# Editing an antibody Fv against the regulator KmtR

The target is the HTH-type transcriptional regulator KmtR from an unclassified Streptomyces, possibly one domain of it: MFALLADSTRLHLLWLLAQEEADVGTLSELCAASRTGVSQHLAKLRLAGLVDTRREGRHVVYRLTDGHLRRLVIEALSHADHRVTGAAAHD

The starting Fv has these heavy and light chains: VH: EVQLVESGGGVVQPGGSLRLSCAASGFILGNVAMHWVRQAPGKGLEWVSVINFIGGPIYYADSVKGRFSISRDDSKNSLYLQMNSLRTEDTALYYCAKAYELPDPETGRLNYLLDVWGQGTTVTVSS VL: QSVLTQPPSASGTPGQRVTISCSGSSSNIGSYWVNWYQQLPGTAPKLLIYSNNRRPSGVPDRFSGSKSGTSASLAISGLQSEDEADYYCAAADSSGGLVFGGGTKLTVL

Computed backbone of the complex, before any changes:
């Protein structure tokens, strides 16, 4: 798990999916990353059991597999946020 | 379909209180940051407050700090703004807005974009 | 409390290119990405540009954004009468919230 979270693009994808489920196109736009690169990261995350998918029409929608992962991702990014560390520490 | 509907606005005297509500549908409100933004008649947009998706941190504009309190009820999928010690300058149309938070991969900083807005609820503070 | 500086008004004729400037500081635009919001008369604001220069789905490509240092710019090419609206820049602030510009009223002559 920690090795997968060390890649900044994969961590950002998890952060986006913690907020809202999304397809590859949406994630590619929001991350400013190529569709191919995003697809490869999502494949790694899916293989590791961190995300799953469902079909919605002709789109494949990705989501986090559980709420514990969501909380972990939130804690990791909240701790690294410069507004948090620069202004005041918080729980 | 993602929707936000504000309510609870009205006319109140200075020093009074009002509680604004924002009912969310089409998404889980607790998974995202939520904002209040206001617009005085004929004026521009003014950010009021944010509640982040884990129930904190919460931030307020200096102009309302100590008087306003943002909260949410996950069971009702609703956002609230408790406004106390109201002043005439608080007169405005109050919007709730759903945020997307985007991390900057170079700095790790979080950037808010407000992708869905409600229609607003009007607060008038006059004697 | 910090406010981003925008010209209070701008104008152009149909087909022209108009730019709207936005000036901030190191605590906001210098550190965070810039978004732009369009507000048509009598309506709620709508996201127009995010992450400095990206367009959401449904926004015409004649709208473009840019950022340099602590300043940002919105450009509207091929100006049309329906572009008459108020335009706001916005960014996160190091204090933990958002800051908006004062808004620019665009008139299409």
């Amino acid at each position: 798990m920690f090795a997968l979270l060390a890649d900044s693009t994969r961590l950002h994808l998890l952060w986006l999916l913690a907020q809202e489920e999304a397809d590859v196109g949406t994630l590619s736009e929001l991350c400013a990353a190529s569709r191919t690169g995003v697809s490869q990261h999502l494949a790694k995350l899916r293989l590791a059991g961190l995300v799953d998918t469902r079909r919605e029409g002709r789109h494949v929608v990705y989501r986090l597999t559980d709420g514990h992962l969501r909380r972990l991702v939130i804690e990791a990014l909240s701790h690294a946020d410069h507004r948090v560390t620069g202004a005041a520490a918080h729980d | 379909e993602v929707q936000l509907v504000e309510s609870g606005g009205g006319v109140v005297q200075p020093g009074g209180s009002l509680r604004l509500s924002c009912a969310a549908s089409g998404f889980i409100l607790g998974n995202v940051a939520m904002h209040w933004v206001r617009q005085a008649p004929g004026k521009g947009l003014e950010w009021v407050s944010v509640i982040n998706f884990i129930g904190g941190p919460i931030y307020y504009a200096d102009s309302v700090k100590g008087r306003f309190s943002i909260s949410r009820d996950d069971s009702k999928n609703s956002l609230y703004l408790q406004m106390n010690s109201l002043r005439t300058e608080d007169t405005a149309l109050y919007y709730c807005a759903k945020a997307y938070e985007l991390p900057d991969p170079e700095t790790g900083r979080l950037n808010y974009l407000l992708d869905v807005w409600g229609q607003g609820t009007t607060v008038t503070v006059s004697s | 409390q910090s406010v981003l500086t925008q010209p209070p008004s701008a104008s152009g004729t149909p087909g022209q290119r108009v730019t709207i400037s936005c000036s901030g500081s190191s605590s906001n635009i210098g550190s965070y990405w810039v978004n732009w919001y369009q507000q048509l008369p009598g309506t709620a604001p709508k996201l127009l540009i995010y992450s400095n220069n990206r367009r959401p789905s449904g926004v015409p490509d004649r709208f473009s954004g840019s950022k340099s240092g602590t300043s940002a710019s919105l450009a509207i090419s091929g100006l049309q009468s329906e572009d008459e609206a108020d335009y706001y820049c916005a960014a996160a602030d190091s204090s933990g919230g958002l800051v908006f510009g004062g808004g620019t009223k665009l008139t299409v002559l």

The site is mostly helical, taking in target residues from S8 to A32 and from R70 to T85, with E56 on a strand. Numbering is sequential along each chain. All structures and effects on binding are a prediction model's estimates, not measurements. The starting Fv has no dependable placement on the target.

## Heavy L110A and light R54L

Heavy L110A with light R54L is disfavored by the calculation. The edits shorten a CDR-H3 leucine and remove a CDR-L2 charge, but neither version docks reliably, so contacts cannot explain the result.

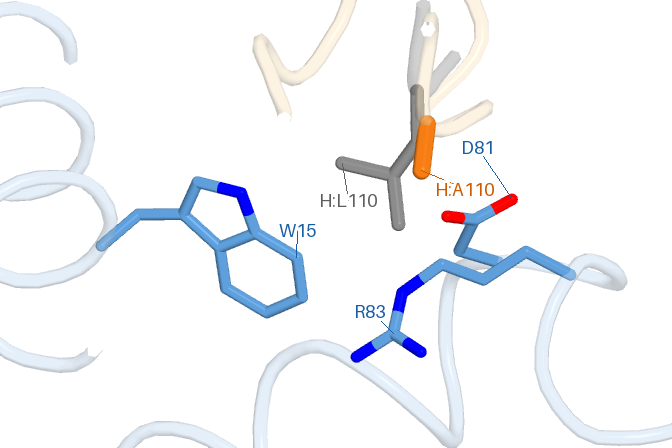
Heavy L110A near target W15, D81 and R83, with the old side chain gray, the new one orange and target residues blue. The close-ups each come from a single predicted structure, whose polar contacts are dashed; some don't hold up in repeat predictions, and the text doesn't count them.

## Light G97E

Light G97E is predicted to be tolerated, with no real gain. Adding an acid to CDR-L3 leaves the placement uncertain, and the starting design stays.

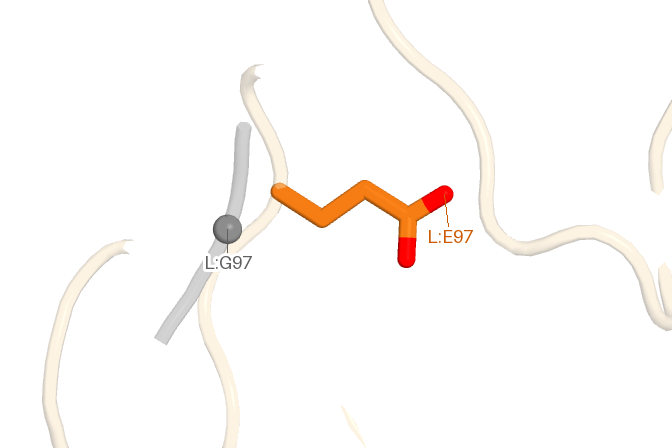
Light G97E, with no target residue close enough to draw.

## Heavy P103L

With heavy P103L, the Fv is more likely to bind, by the model. A defined pose appears, in which this CDR-H3 leucine lies against target H12 and L77 and hydrogen-bonds to H12 through its backbone. Replacing proline frees a backbone NH and extends the nonpolar side chain, and either may help. The edit is carried forward.

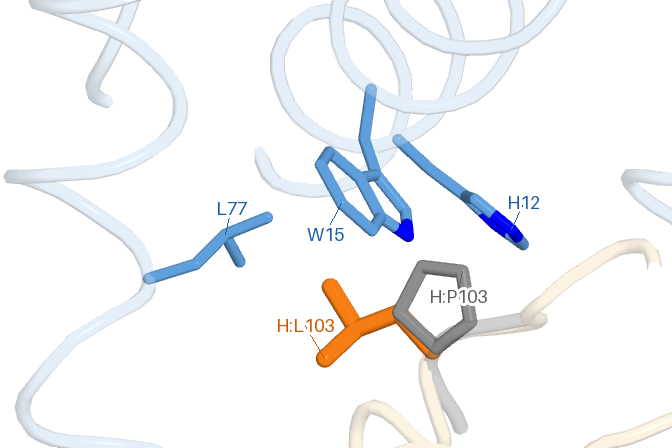
Heavy P103L with target H12, W15 and L77.

## Heavy V32N/R109T

Heavy V32N/R109T is predicted to be severely damaging. Heavy V32 in CDR-H1 rested against target Q19, while heavy R109 in CDR-H3 grazed target A80 and D81. The pose becomes uncertain, and either substitution could be responsible.

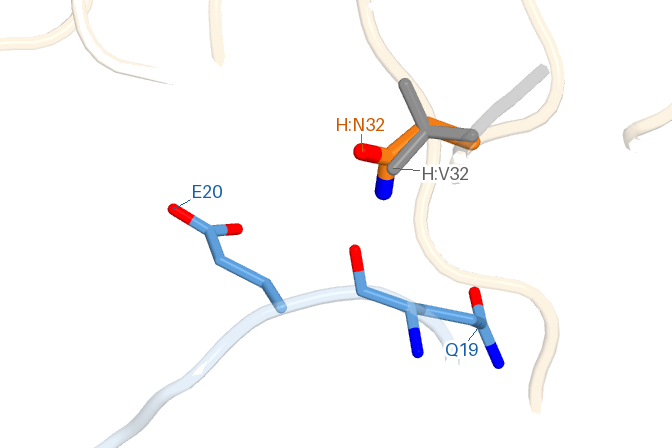
Heavy V32N with target Q19 and E20.

## Heavy G30Q/N31D

The calculation strongly disfavors heavy G30Q/N31D. In CDR-H1, G30 skimmed target R70, while N31 lay against target Q19 and R70 and hydrogen-bonded to the arginine. Aspartate might seem a natural partner for R70, yet with glutamine beside it no reliable pose remains.

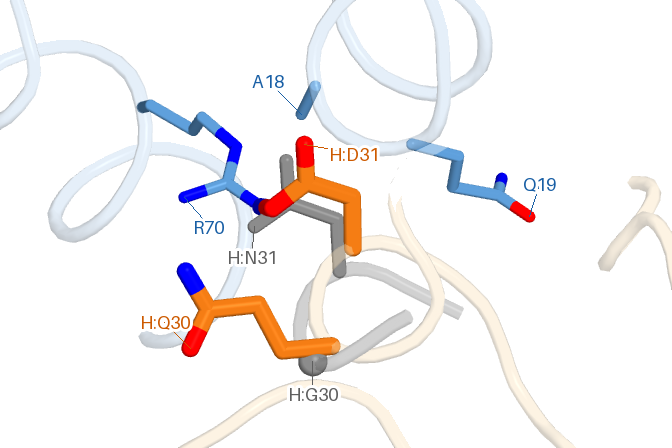
Heavy G30Q/N31D with target A18, Q19 and R70.

## Heavy P105L

Heavy P105L leaves predicted binding about level and is not kept. The CDR-H3 proline had no lasting contact, whereas leucine reaches target S8. Light Y32 meanwhile loses its packing and hydrogen bond with target R83, perhaps canceling the gain.

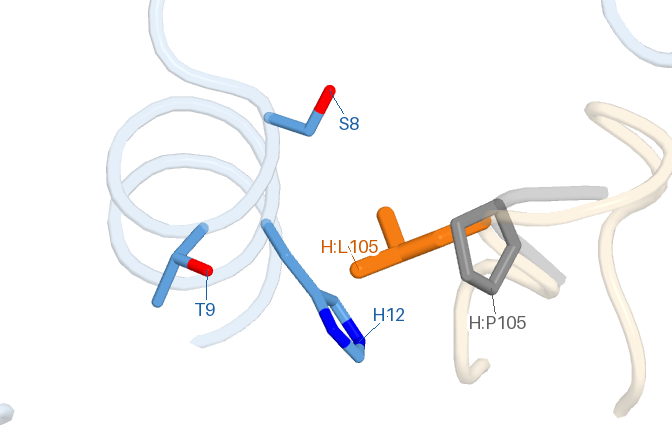
Heavy P105L with target S8, T9 and H12.

## Heavy E101L/R109T

Heavy E101L/R109T is predicted to be tolerated, but brings no advance and is set aside. Like glutamate, leucine at CDR-H3 position 101 leans on target W15 and makes backbone hydrogen bonds to W15 and Q19. Heavy T109 lacks arginine's faint contacts, and packing is lost at heavy Y59, heavy Y100 and light Y50. Tolerance of R109T here casts suspicion on V32N in the earlier pair.

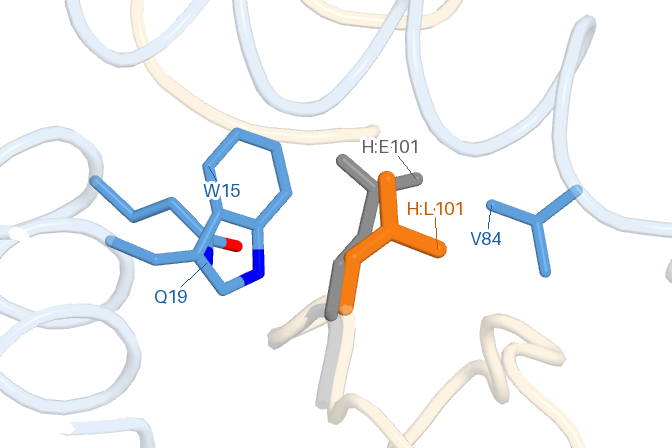
Heavy E101L with target W15, Q19 and V84.

## Heavy G30D and light G96D

Combining heavy G30D with light G96D makes the Fv far less likely to bind, by the model. The glycines only brushed target R70 and R83, respectively, and the pose becomes unreliable without them. Despite the complementary charges, these loops may need glycine's small size or flexibility.

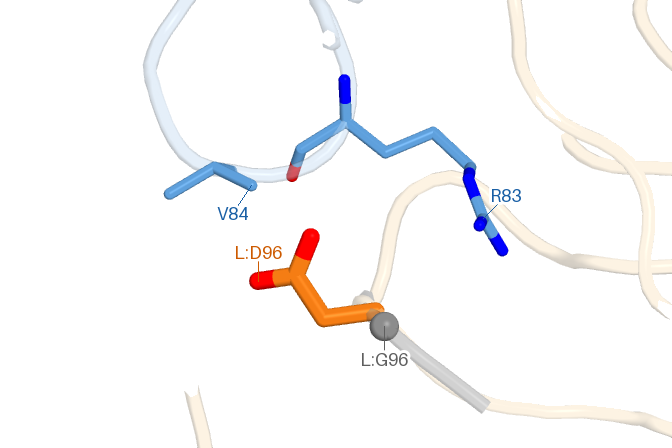
Light G96D with target R83 and V84.

## Heavy E101L/P105L

The heavy E101L/P105L design is predicted to bind more tightly and becomes the best design so far. Heavy L101 keeps the backbone bonds and W15 contact and also reaches target V84, a nonpolar neighbor that plausibly suits leucine. Heavy L105 meets target S8, while heavy Y100 leaves target Q19. Neither edit helped in its earlier setting, so the benefit may need both.

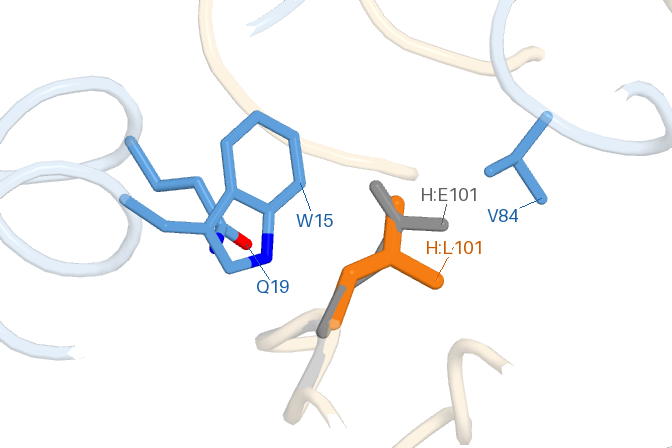
Heavy E101L with target W15, Q19 and V84.

## Heavy L102G and light R54S

Heavy L102G with light R54S is predicted to bind far more weakly. Heavy L102 in CDR-H3 covered target L30, and light R54 lay against target A32. Truncating both probably strips packing from this edge of the site, and the Fv no longer docks consistently.

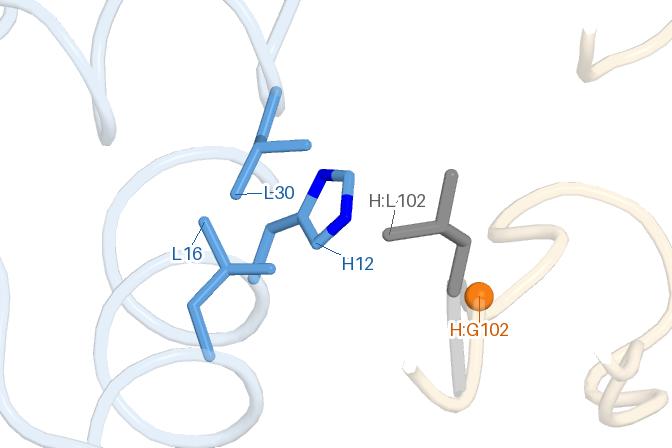
Heavy L102G with target H12, L16 and L30.

## Heavy L102Y

Heavy L102Y is disfavored by the calculation. Tyrosine keeps the contact with target L30 and adds target L16, so the contacts alone do not explain the decline. A branched aliphatic side chain may fit these leucines better than a rigid ring with a hydroxyl.

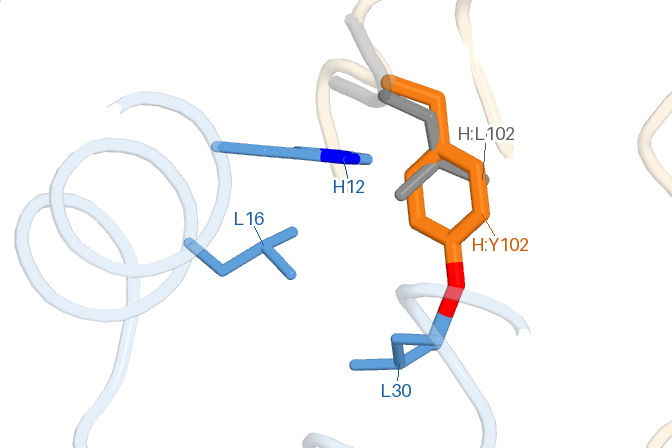
Heavy L102Y with target H12, L16 and L30.

## Heavy V32N and light Y32S

Pairing heavy V32N with light Y32S is predicted to be very damaging. The valine touched target Q19, and the CDR-L1 tyrosine both lay against and hydrogen-bonded to target R83. No trustworthy pose survives. V32N is again suspect, though the missing aromatic ring could also matter.

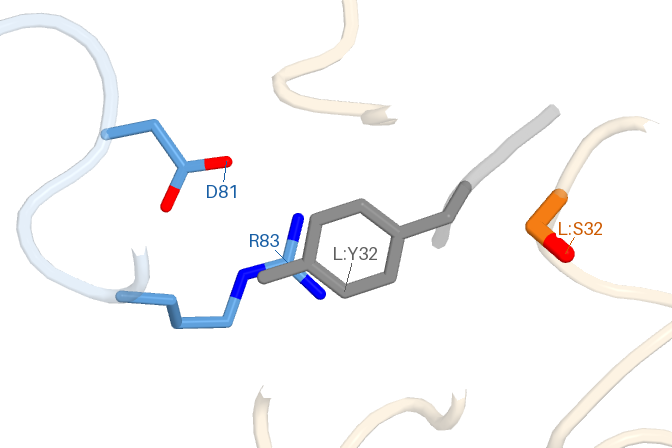
Light Y32S with target D81 and R83.

## Heavy I54W and light S57H

Heavy I54W with light S57H is about as likely to bind, by the model, and is not adopted. In CDR-H2, tryptophan settles against target I74 and S78, where isoleucine merely grazed R70. Heavy N31 gains a hydrogen bond to target R70, but heavy F53 trades target V84 and T85 for Q19, and heavy Y59 leaves target R83, suggesting that contacts are only redistributed. In CDR-L2, histidine preserves serine's backbone bond to target E29.

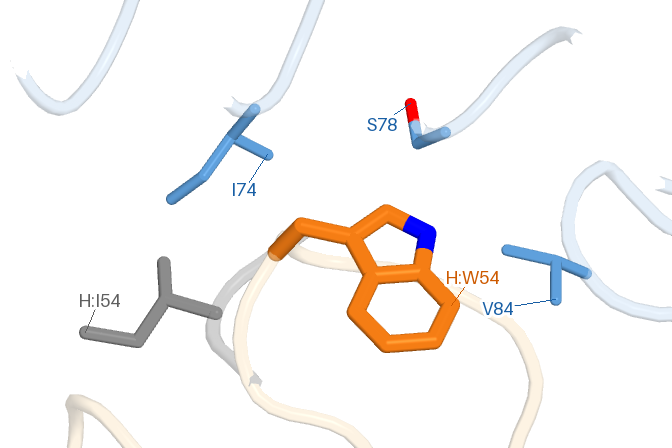
Heavy I54W with target I74, S78 and V84, the old binder overlaid on the new pose.

## Heavy R109S and light G96Q

Heavy R109S with light G96Q is strongly disfavored by the calculation. The original residues made only glancing contacts, with target D81 and R83 respectively, yet the placement becomes uncertain. Since an earlier design tolerated threonine at heavy 109, losing the CDR-L3 glycine is a plausible cause.

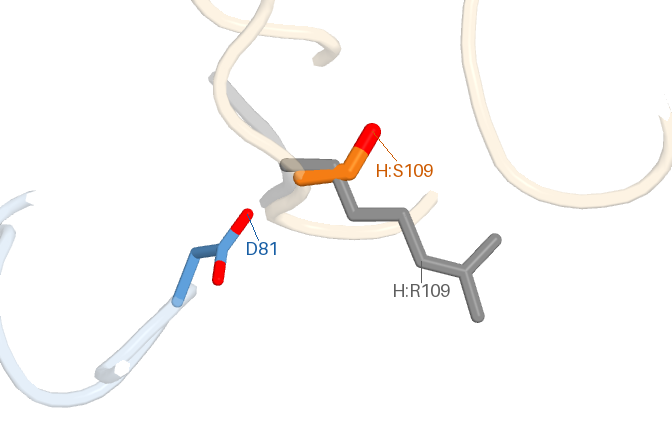
Heavy R109S with target D81.

## Heavy K98Y and light Y50R

The model predicts weaker binding for heavy K98Y with light Y50R. Tyrosine at the base of CDR-H3 only skims target E20, where lysine formed a salt bridge. Arginine at the light framework position retains the hydrogen bond to the target E29 backbone and the contact with L30. The lost bridge is the likelier cost, although heavy F53 also leaves target V84.

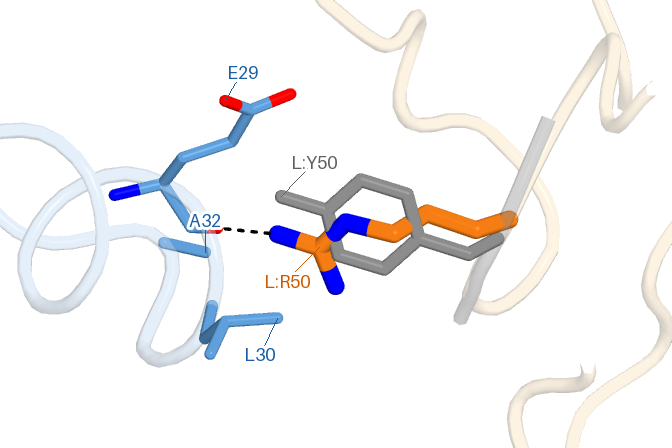
Light Y50R with target E29, L30 and A32.

## Heavy L101A and light G96L

Heavy L101A with light G96L is less likely to bind, by the model. Alanine keeps the backbone bonds and W15 contact but falls short of target V84, and light L96 loses glycine's slight touch on target R83. Heavy F53 also leaves target V84 and T85, and heavy L110 loses a backbone bond to R83. Together the edits seem to loosen the hold on this helix.

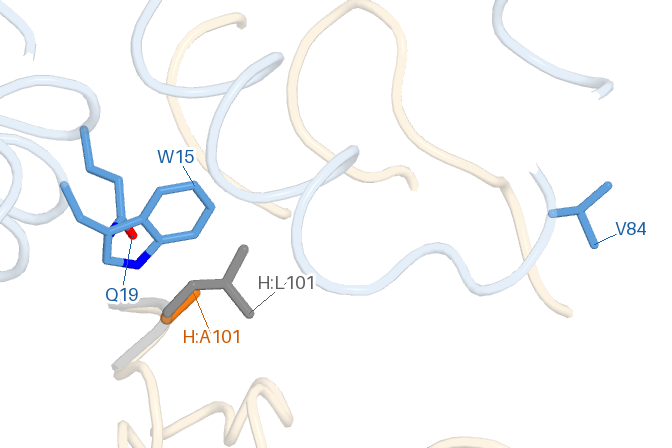
Heavy L101A with target W15, Q19 and V84.

## Heavy I58T/Y100V

Heavy I58T/Y100V is predicted to be advantageous and is carried forward. Position 58 in CDR-H2 has no persistent target contact with either residue. In CDR-H3, tyrosine hydrogen-bonded to target E20 and lay against E20 and L30, whereas valine just brushes L16, Q19 and L30. These sparser contacts do not explain the gain; the smaller residue may let the loop seat better.

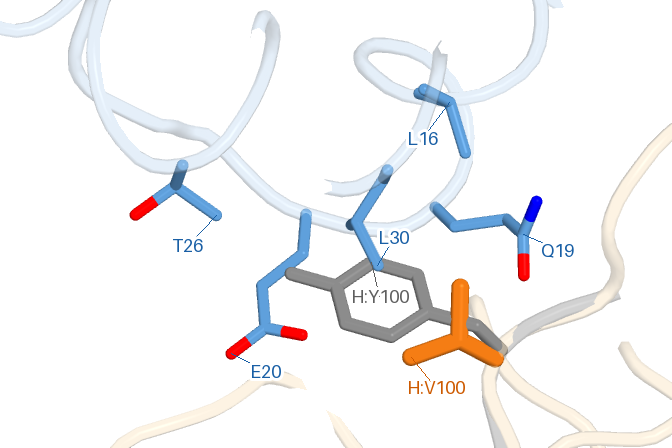
Heavy Y100V with target L16, Q19, E20, T26 and L30.

## Light W33Y/Y50F

The calculation favors light W33Y/Y50F, and both edits are kept. Neither aromatic at CDR-L1 position 33 holds a steady target contact. Light F50 gives up tyrosine's hydrogen bond to the target E29 backbone and lies against E29 and L30 instead. Nonpolar contact may suit this spot, though the edits are not tested separately.

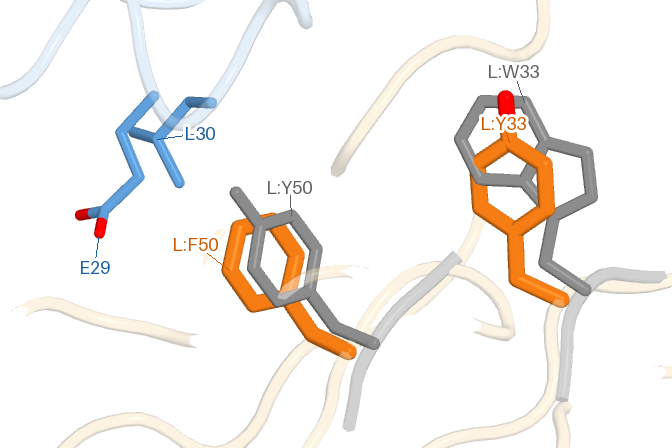
Light W33Y/Y50F with target E29 and L30.

## The resulting design

The best design overall carries heavy I58T/Y100V/E101L/P103L/P105L and light W33Y/Y50F: VH: EVQLVESGGGVVQPGGSLRLSCAASGFILGNVAMHWVRQAPGKGLEWVSVINFIGGPTYYADSVKGRFSISRDDSKNSLYLQMNSLRTEDTALYYCAKAVLLLDLETGRLNYLLDVWGQGTTVTVSS VL: QSVLTQPPSASGTPGQRVTISCSGSSSNIGSYYVNWYQQLPGTAPKLLIFSNNRRPSGVPDRFSGSKSGTSASLAISGLQSEDEADYYCAAADSSGGLVFGGGTKLTVL

By the model, it is far more likely to bind than the starting Fv, though confidence in its interface is only moderate.

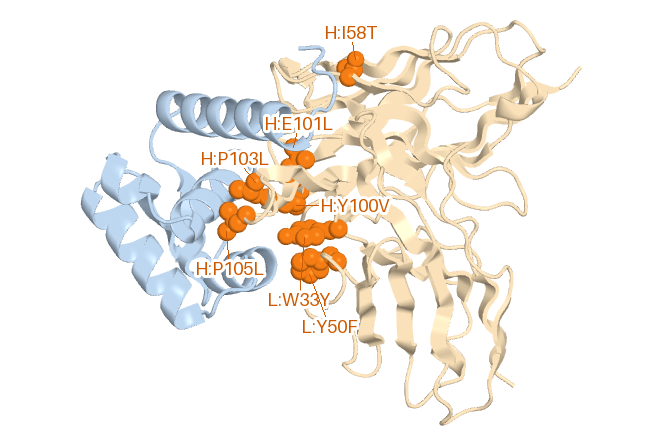
The final complex, with the target pale blue, the binder pale orange and changed side chains as orange spheres.

## What the target wants from a binder

The predictions favor a leucine-rich CDR-H3 that combines nonpolar packing with backbone hydrogen bonds. Heavy L101 bonds to target W15 and Q19, L103 to H12, and L110 to D81, while heavy L102 covers target L30 and L105 meets S8. Leucine at heavy 103 is the one gain traced to a single edit.

Around this loop, the favored design sets aromatic rings on nonpolar patches: heavy F53 at target W15 and I74, and light F50 at L30. Heavy V32 rests against target Q19, and light R54 against A32. Polar anchors come from heavy K98 pairing with target E20, heavy N31 bonding to R70, and the light S57 backbone bonding to E29.

The calculations argue against tyrosine at heavy 102. Less certainly, because the edits come in pairs, they discourage shrinking heavy 101 or 102, making heavy 32 polar, removing the charge of heavy K98, or replacing heavy G30 and light G96. An extra contact, or an acid placed near a target arginine, is not enough by itself to improve predicted binding.